Interviewer: A tryptophan sits in a loop of our target, near a helix bearing arginine and lysine and a short strand. The protein is a GIY-YIG nuclease family member from Vibrio, possibly just one domain of it.

The target sequence is: MIEVFKISKLSEARAIKCLPYDEYTYPYPIRLTCILQCTTNPNLIKVGRSYDLYERVKTINRQTQKWANLSFELKYVIRSNPVLENAFKLELRNNKHPLNSKIDGSEELYDISGYAWKRLSTLVRKVVSIQQHT

The starting minibinder, 81 residues long, is: MTEKLRRLEKEFVKASLEYAKEKLPEQKEYTRVVSLLMYVNGSPVFAVDIEFSNGDVLDFESSVSGDGVYIKDVDLDEAER

The two are predicted to dock like this:
Amino acid sequence: MIEVFKISKLSEARAIKCLPYDEYTYPYPIRLTCILQCTTNPNLIKVGRSYDLYERVKTINRQTQKWANLSFELKYVIRSNPVLENAFKLELRNNKHPLNSKIDGSEELYDISGYAWKRLSTLVRKVVSIQQHT
Amino acid sequence: MTEKLRRLEKEFVKASLEYAKEKLPEQKEYTRVVSLLMYVNGSPVFAVDIEFSNGDVLDFESSVSGDGVYIKDVDLDEAER
């Protein structure tokens, strides 16, 4: 089961709760997957996970503004089992940005300008659709 | 997914394909059709991507009202040439 939430305002993320554990998993909630897009460069995206996306996005932006003068908006939240982030990493394995993991806040930074579809929405739909069918 | 949502998804896929036939008749062959249910501010939104053999992608987002589903947004992402 995969639930995709398209975000227009960061405050909407507060309403999206993590999946709870069940009797066959550990007692901790499952982190939400998040997709962020740079405000000034639509080809620059970040993929991550967090229990608290509202605070995570603010922390990311403090770091990226300090080191690179970049800001990111939360565009998608995906509530699923934990393998989905790995699916995004696999899909984007040839699209890592040169700064990826080089400075604070640059973890999981990708440039989709060379990606076949060039659009974040198309990427998200492809990755999620593949995972729904496996 | 409820039976109503499954029906609406199928209807939206059909509407998307009909739109592509009518508005892009020169784009006659598609290699893949992908559909997805999303939620936008608590409301269901269906998304459809039609990938054509030339690499172009026509993408659709729905609006749901009552028992019906309608095309709200359509975008064409043209492959580089």

How do they meet?

Designer: Every structure here, and every gain, loss or tie, is computed rather than measured. The binder's first strand pairs with the target's strand at Val4 and Lys6. The rest of its sheet faces the target's Trp117, Arg119 and Arg125, largely with acidic side chains. Each round is compared with the working design, the best so far.

Interviewer: Binder Val40 rests against the target's Lys6. Does V40M give the target a stronger partner?

Designer: No, a weaker one is predicted, with no reliable docking arrangement. The longer methionine may crowd the place where the strands pair.

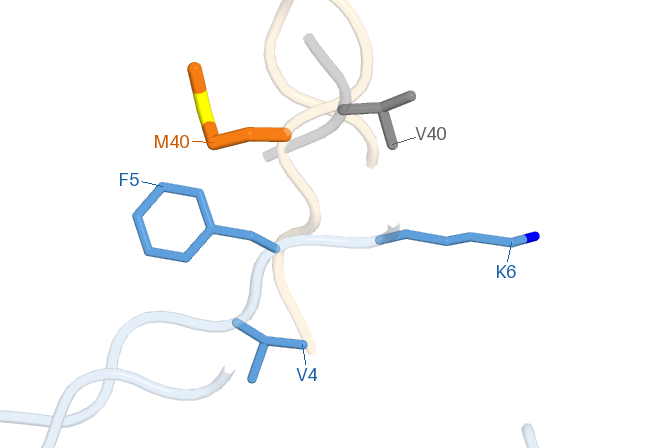
V40M, laid onto the earlier pose, beside target Val4, Phe5 and Lys6, with the old side chain gray, the new one orange and target residues blue. Each close-up shows one of several predicted models, with close polar atoms joined by dashes; a bond that most other predictions lack is treated as absent in the text.

Interviewer: Binder Arg32 grazes the target's Trp117 and Lys126, and Ser35 grazes its Gln132. Do R32K and S35D make the binder stickier?

Designer: No, about equally sticky in the prediction. Neither new residue holds a contact, and binder Glu80 stops packing against target Lys118. Both positions seem peripheral, and we keep neither substitution.

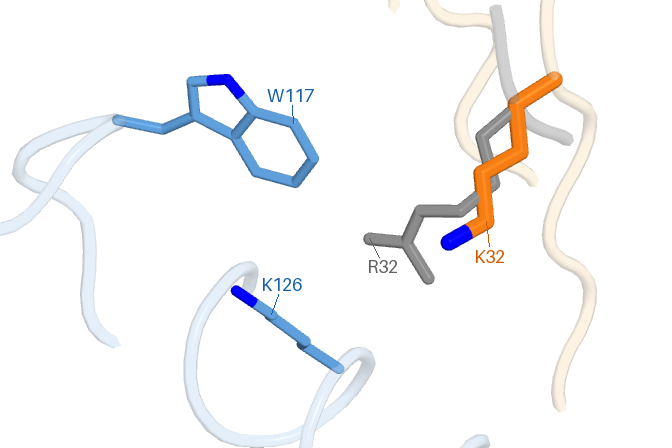
R32K with target Trp117 and Lys126.

Interviewer: Return to binder Val40, against target Lys6. Characterise the outcome of V40A.

Designer: Improved binding is predicted, so it enters the working design. Alanine only brushes Lys6. Binder Asn41 now meets target Glu12 and Asp59 hydrogen-bonds to target Thr122, while Glu80 loses its hold on target Lys118. Taken with the methionine result, this suggests a small side chain lets the binder settle better.

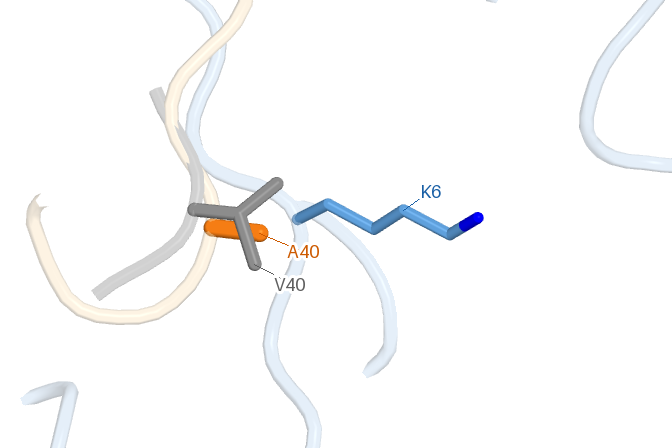
V40A with target Lys6.

Interviewer: Binder Met38 lies against target Val4, and the backbone of Phe60 hydrogen-bonds to target Arg125. Do M38E and F60L undermine the working design?

Designer: Yes, they undermine its predicted binding. Glu38 keeps the Val4 contact and adds a salt bridge to Arg125, but Leu60 makes no lasting contact, and the new Glu12 and Thr122 contacts disappear. Replacing the phenylalanine might shift the sheet, though the two effects can't be separated.

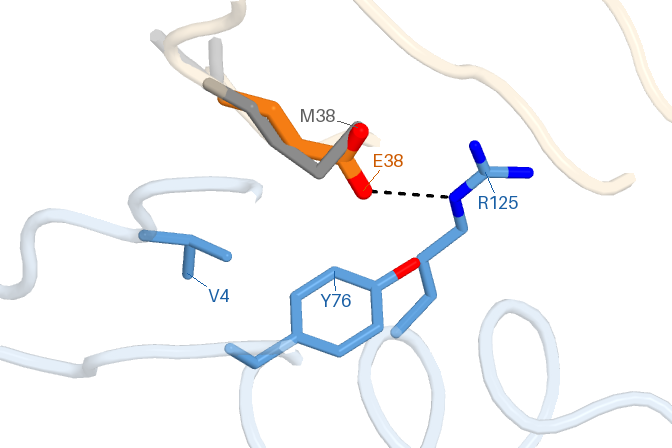
M38E with target Val4, Tyr76 and Arg125.

Interviewer: Binder Val57 sits against target Trp117, and Leu76 just reaches target Arg119. Do V57N and L76E make a stronger partner?

Designer: No, a weaker one is expected, and its placement is uncertain. Both trade a greasy side chain for a polar one. Asparagine probably covers the tryptophan ring poorly, but the glutamate could also be responsible.

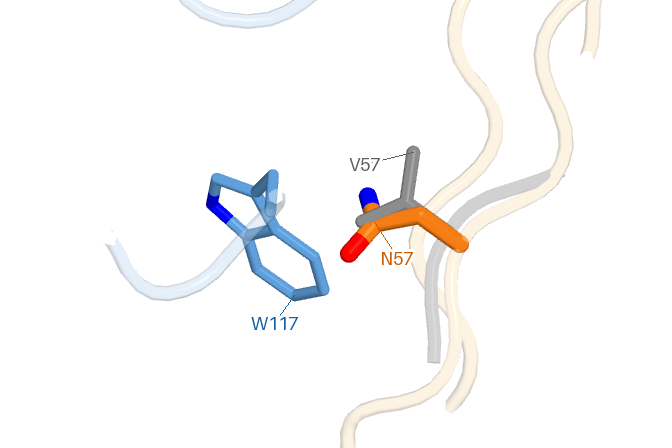
V57N, laid onto the earlier pose, beside target Trp117.

Interviewer: Binder Arg32 now lightly touches target Ser129. Does R32N make the binder stickier?

Designer: No, it is modelled as about equally sticky. Asn32 has no stable contact, and binder Asp59 loses its bond to target Thr122. Position 32 again appears to matter little, and arginine stays.

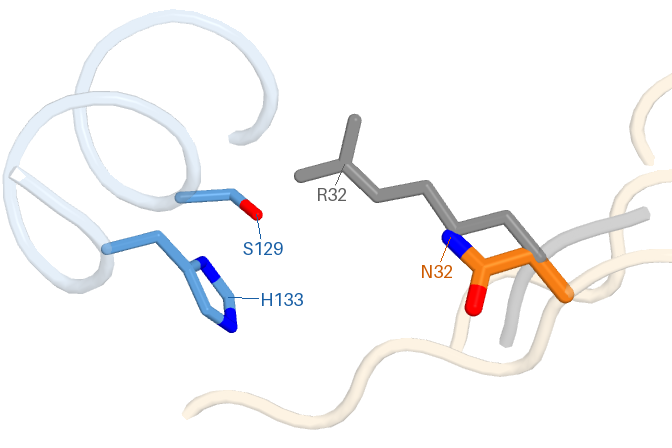
R32N with target Ser129 and His133.

Interviewer: Ala79, in a loop at the binder's end, skims target Trp117. Characterise the outcome of A79M.

Designer: Impaired binding is predicted. Methionine finds no lasting contact, and target Arg119 loses its packing with binder Asp75 and its salt bridge with Asp77. The substitution may unsettle that neighbouring acidic stretch.

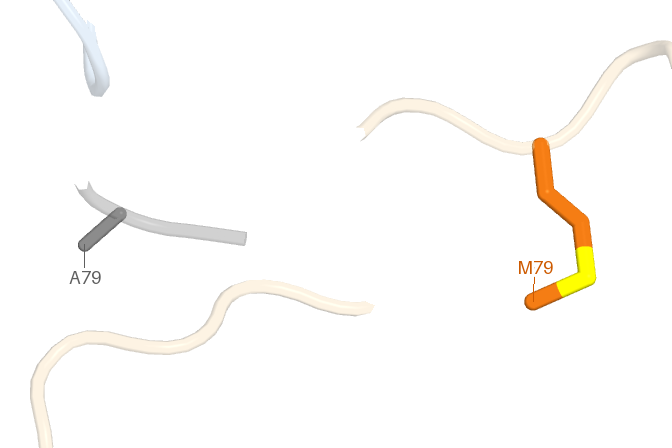
A79M, with the old binder laid onto the new pose and no target residue close enough to draw.

Interviewer: Take the same Ala79, at the edge of target Trp117. Does A79R undermine the working design?

Designer: No, it builds on it, with a large predicted gain, and we carry it forward. Arg79 lies against Trp117, and binder Glu80 now meets target Ala116. Since methionine does worse than alanine, length alone is unlikely to explain this. Arginine's flat, positive end suits an aromatic ring, which may anchor the loop.

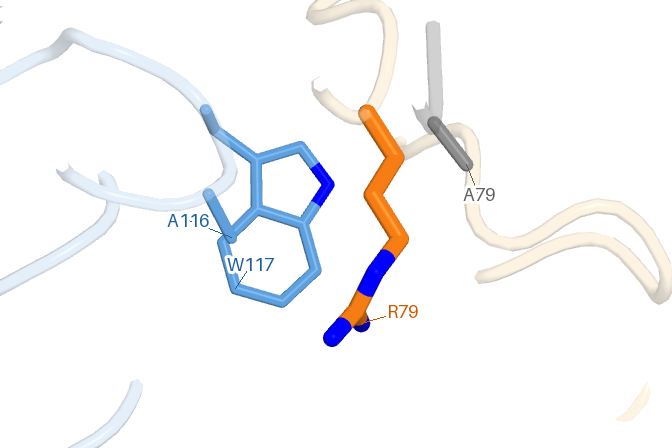
A79R with target Ala116 and Trp117.

Interviewer: Binder Tyr39 makes backbone hydrogen bonds with target Val4 and Lys6 and leans on Phe5. Does Y39D give a stronger partner?

Designer: No, a much weaker one is predicted, without a dependable pose. Aspartate has the same backbone atoms, but it favors strands poorly and can't cover Phe5 as a ring does. Either could loosen the pairing.

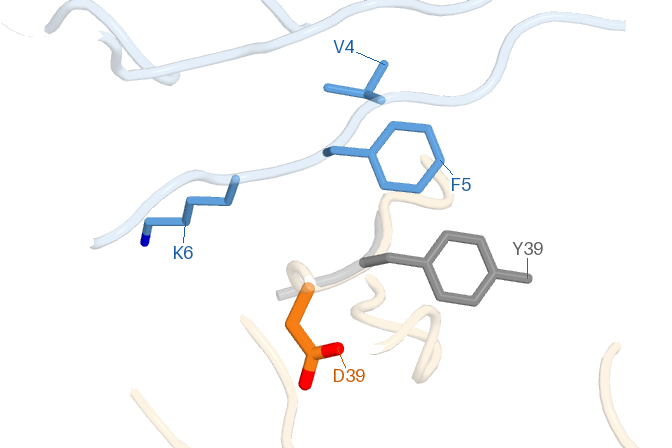
Y39D with target Val4, Phe5 and Lys6.

Interviewer: Binder Met38 touches target Val4, and Arg79 touches target Trp117. Do M38E and R79A make the binder stickier?

Designer: No, far less sticky by the prediction. Glu38 again contacts Val4 and pairs with Arg125, but Ala79 lets go of the target. Binder Gly55 also loses its backbone bond to Trp117, and Asp77 its bond to target Thr122. I suspect the missing arginine, given what it brought on arrival.

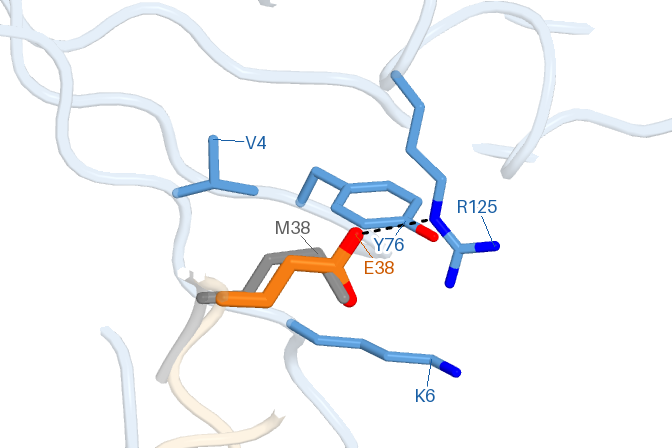
M38E with target Val4, Lys6, Tyr76 and Arg125.

Interviewer: Binder Val34 rests on target Ser129, and Met38 is still on target Val4. Characterise the outcome of V34I with M38E.

Designer: Improved binding is predicted, and both join the working design. The larger Ile34 reaches target Arg125 as well as Ser129. Glu38 keeps Val4 and bridges to Arg125, and binder Asp59 gains a hydrogen bond to target Ser121. That same bridge appears in two losing designs, so it can't take the credit alone.

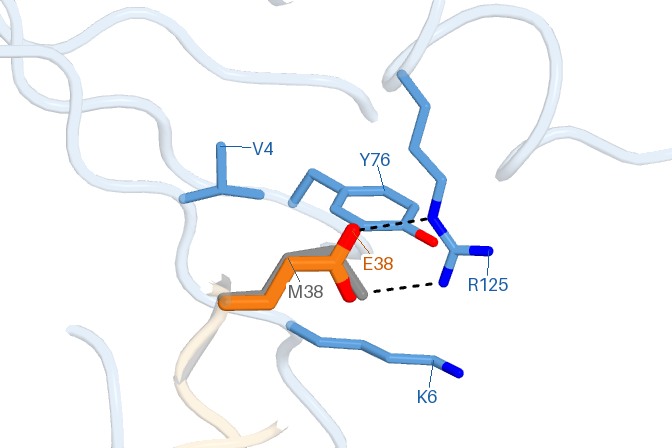
M38E with target Val4, Lys6, Tyr76 and Arg125.

Interviewer: Binder Ala47 sits against target Arg125, and Asp49 forms a salt bridge with it. Do A47E and D49Q undermine the working design?

Designer: Yes, severely in the prediction, which gives no trustworthy pose. The pair moves a negative charge and adds bulk. Glutamate may not fit where alanine did, and neutral glutamine can't replace the salt bridge. Either might account for the loss.

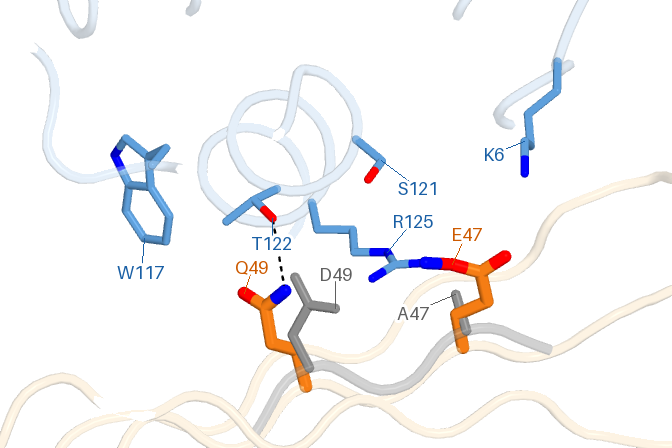
D49Q and A47E with target Lys6, Trp117, Ser121, Thr122 and Arg125.

Interviewer: Binder Asp49 pairs with target Arg125, and the backbone of Gly55 bonds to target Trp117. Do D49S and G55L make a stronger partner?

Designer: No, a far weaker one is expected. Ser49 offers Arg125 only a hydrogen bond, Leu55 loses the glycine's contact, and binder Asp77 and Arg79 both come off Trp117. The lost charge may matter, and so may glycine's freedom to adopt backbone shapes that leucine resists.

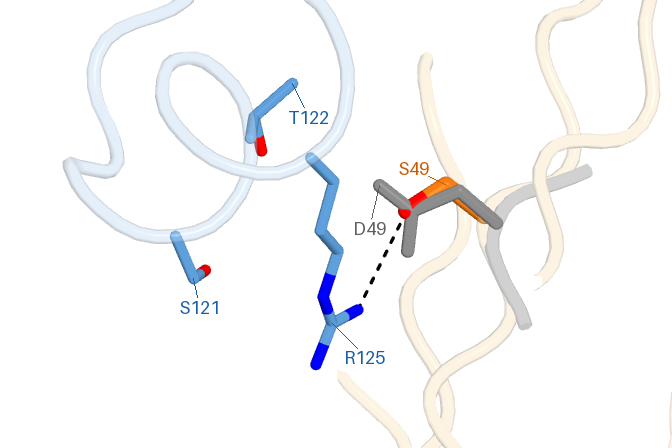
D49S with target Ser121, Thr122 and Arg125.

Interviewer: Binder Glu61 forms salt bridges with target Lys6 and Arg125, while Glu78 grazes target Ala116 and Trp117. Do E61Q and E78D make the binder stickier?

Designer: No, much less sticky as modelled, with no convincing placement. Glu61 links the target's strand and helix, so losing its charge is the likelier cause, although shortening Glu78 could contribute.

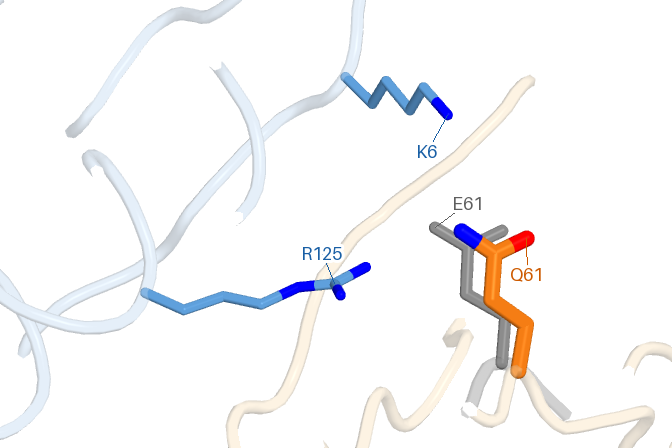
E61Q with target Lys6 and Arg125.

Interviewer: Binder Arg79 lies against target Ala116 and Trp117. Characterise the outcome of R79A by itself.

Designer: Strongly impaired binding is predicted. Ala79 touches target Tyr115 instead, and binder Gly55 and Val57 both lose Trp117. A regained salt bridge from binder Asp77 to target Arg119 doesn't compensate. This isolates the arginine, which seems to hold its neighbours in place around the tryptophan.

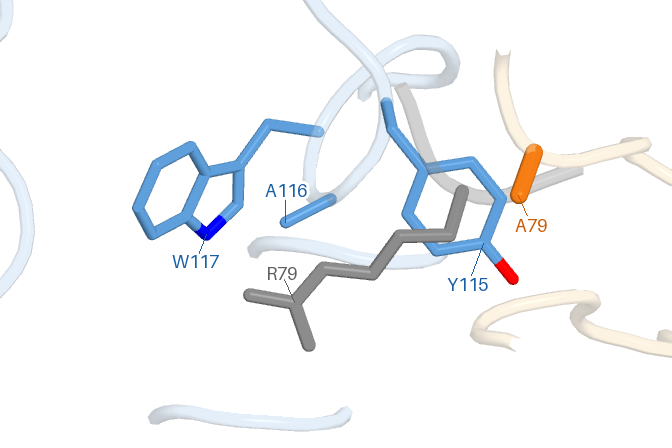
R79A with target Tyr115, Ala116 and Trp117.

Interviewer: Binder Ile34 meets target Arg125 and Ser129, and Phe60 only brushes Arg125. Do I34P and F60L undermine the working design?

Designer: Yes, the predicted loss is large, and no pose is well supported. Proline lacks the backbone hydrogen that sheets rely on, so it may distort the first strand. But F60L is present in an earlier loss too, and neither is tested alone.

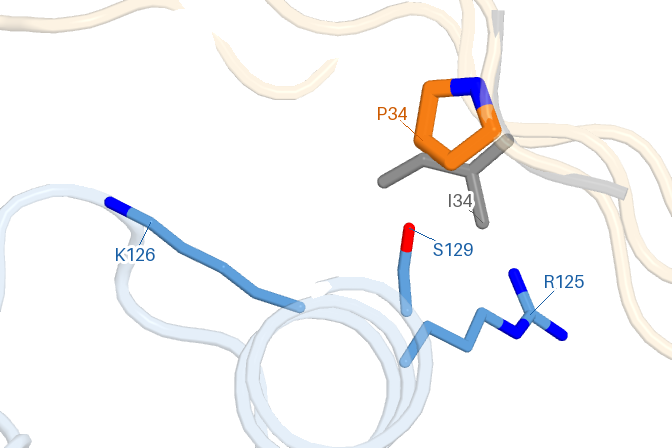
I34P with target Arg125, Lys126 and Ser129.

Interviewer: Binder Glu38 touches target Val4 and bridges to Arg125. Asp59 bridges to target Arg119 and Arg125 and hydrogen-bonds to Ser121. Do E38V and D59Q give a stronger partner?

Designer: Yes, a stronger one is predicted, and both are kept. Val38 retains Val4, while Gln59 hydrogen-bonds to Arg119, Ser121 and Thr122 and packs against Thr122. Binder Glu61 now lies against Arg125, as Ile34 leaves it. Valine suits a strand, and glutamine can both donate and accept hydrogen bonds. With binder Asp49 and Glu61 already serving Arg125, the surrendered salt bridges may be dispensable, though the credit can't be divided between the substitutions.

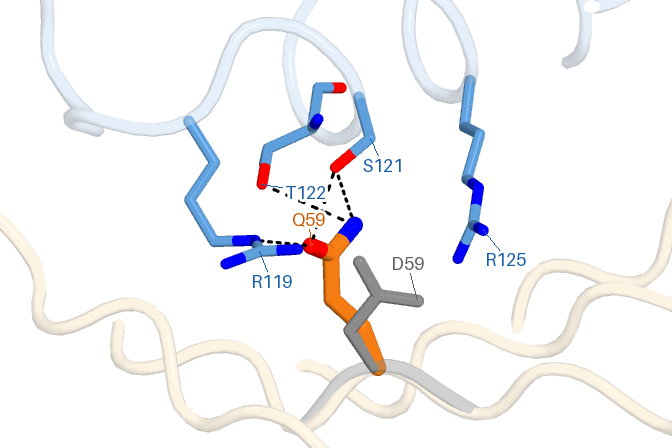
D59Q with target Arg119, Ser121, Thr122 and Arg125.

Interviewer: Which design is best overall?

Designer: That last one. Relative to the start it carries V34I, M38V, V40A, D59Q and A79R. It is predicted to bind far better, and its interface is modelled with confidence.

Its sequence is: MTEKLRRLEKEFVKASLEYAKEKLPEQKEYTRVISLLVYANGSPVFAVDIEFSNGDVLQFESSVSGDGVYIKDVDLDERER

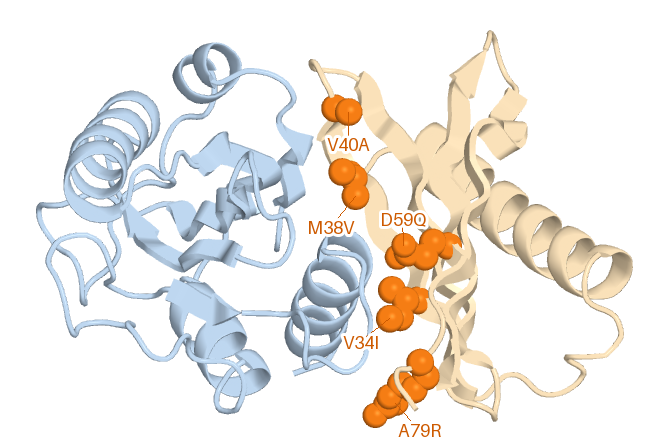
The final complex, with the target pale blue, the binder pale orange and side chains that differ from the start as orange spheres.

Interviewer: What does this target want from a binder?

Designer: The predictions favor covering the target's Trp117 with an arginine at binder position 79, supported by Val57 and Gly55. Along the target's Val4 to Lys6, they favor a paired strand with aromatic Tyr39 against Phe5 and a small residue at 40. Those preferences at 79, 39 and 40 rest on single substitutions.

Paired substitutions suggest keeping the binder's acidic Asp49 and Glu61 around target Arg125, with little Ala47 beside it. They also favor branched, nonpolar residues at binder positions 34 and 38, and a glutamine at 59 reaching target Arg119, Ser121 and Thr122. Binder Asp75 and Asp77 attend Arg119 but are untested, and position 32 looks tolerant.

The predictions argue against methionine at 40 or 79, alanine at 79 and aspartate at 39. Less certainly, they argue against proline at 34, leucine at 55 or 60, asparagine at 57, and neutralising 49 or 61. Although the site is positively charged, they favor a few well-placed acids over simply adding more.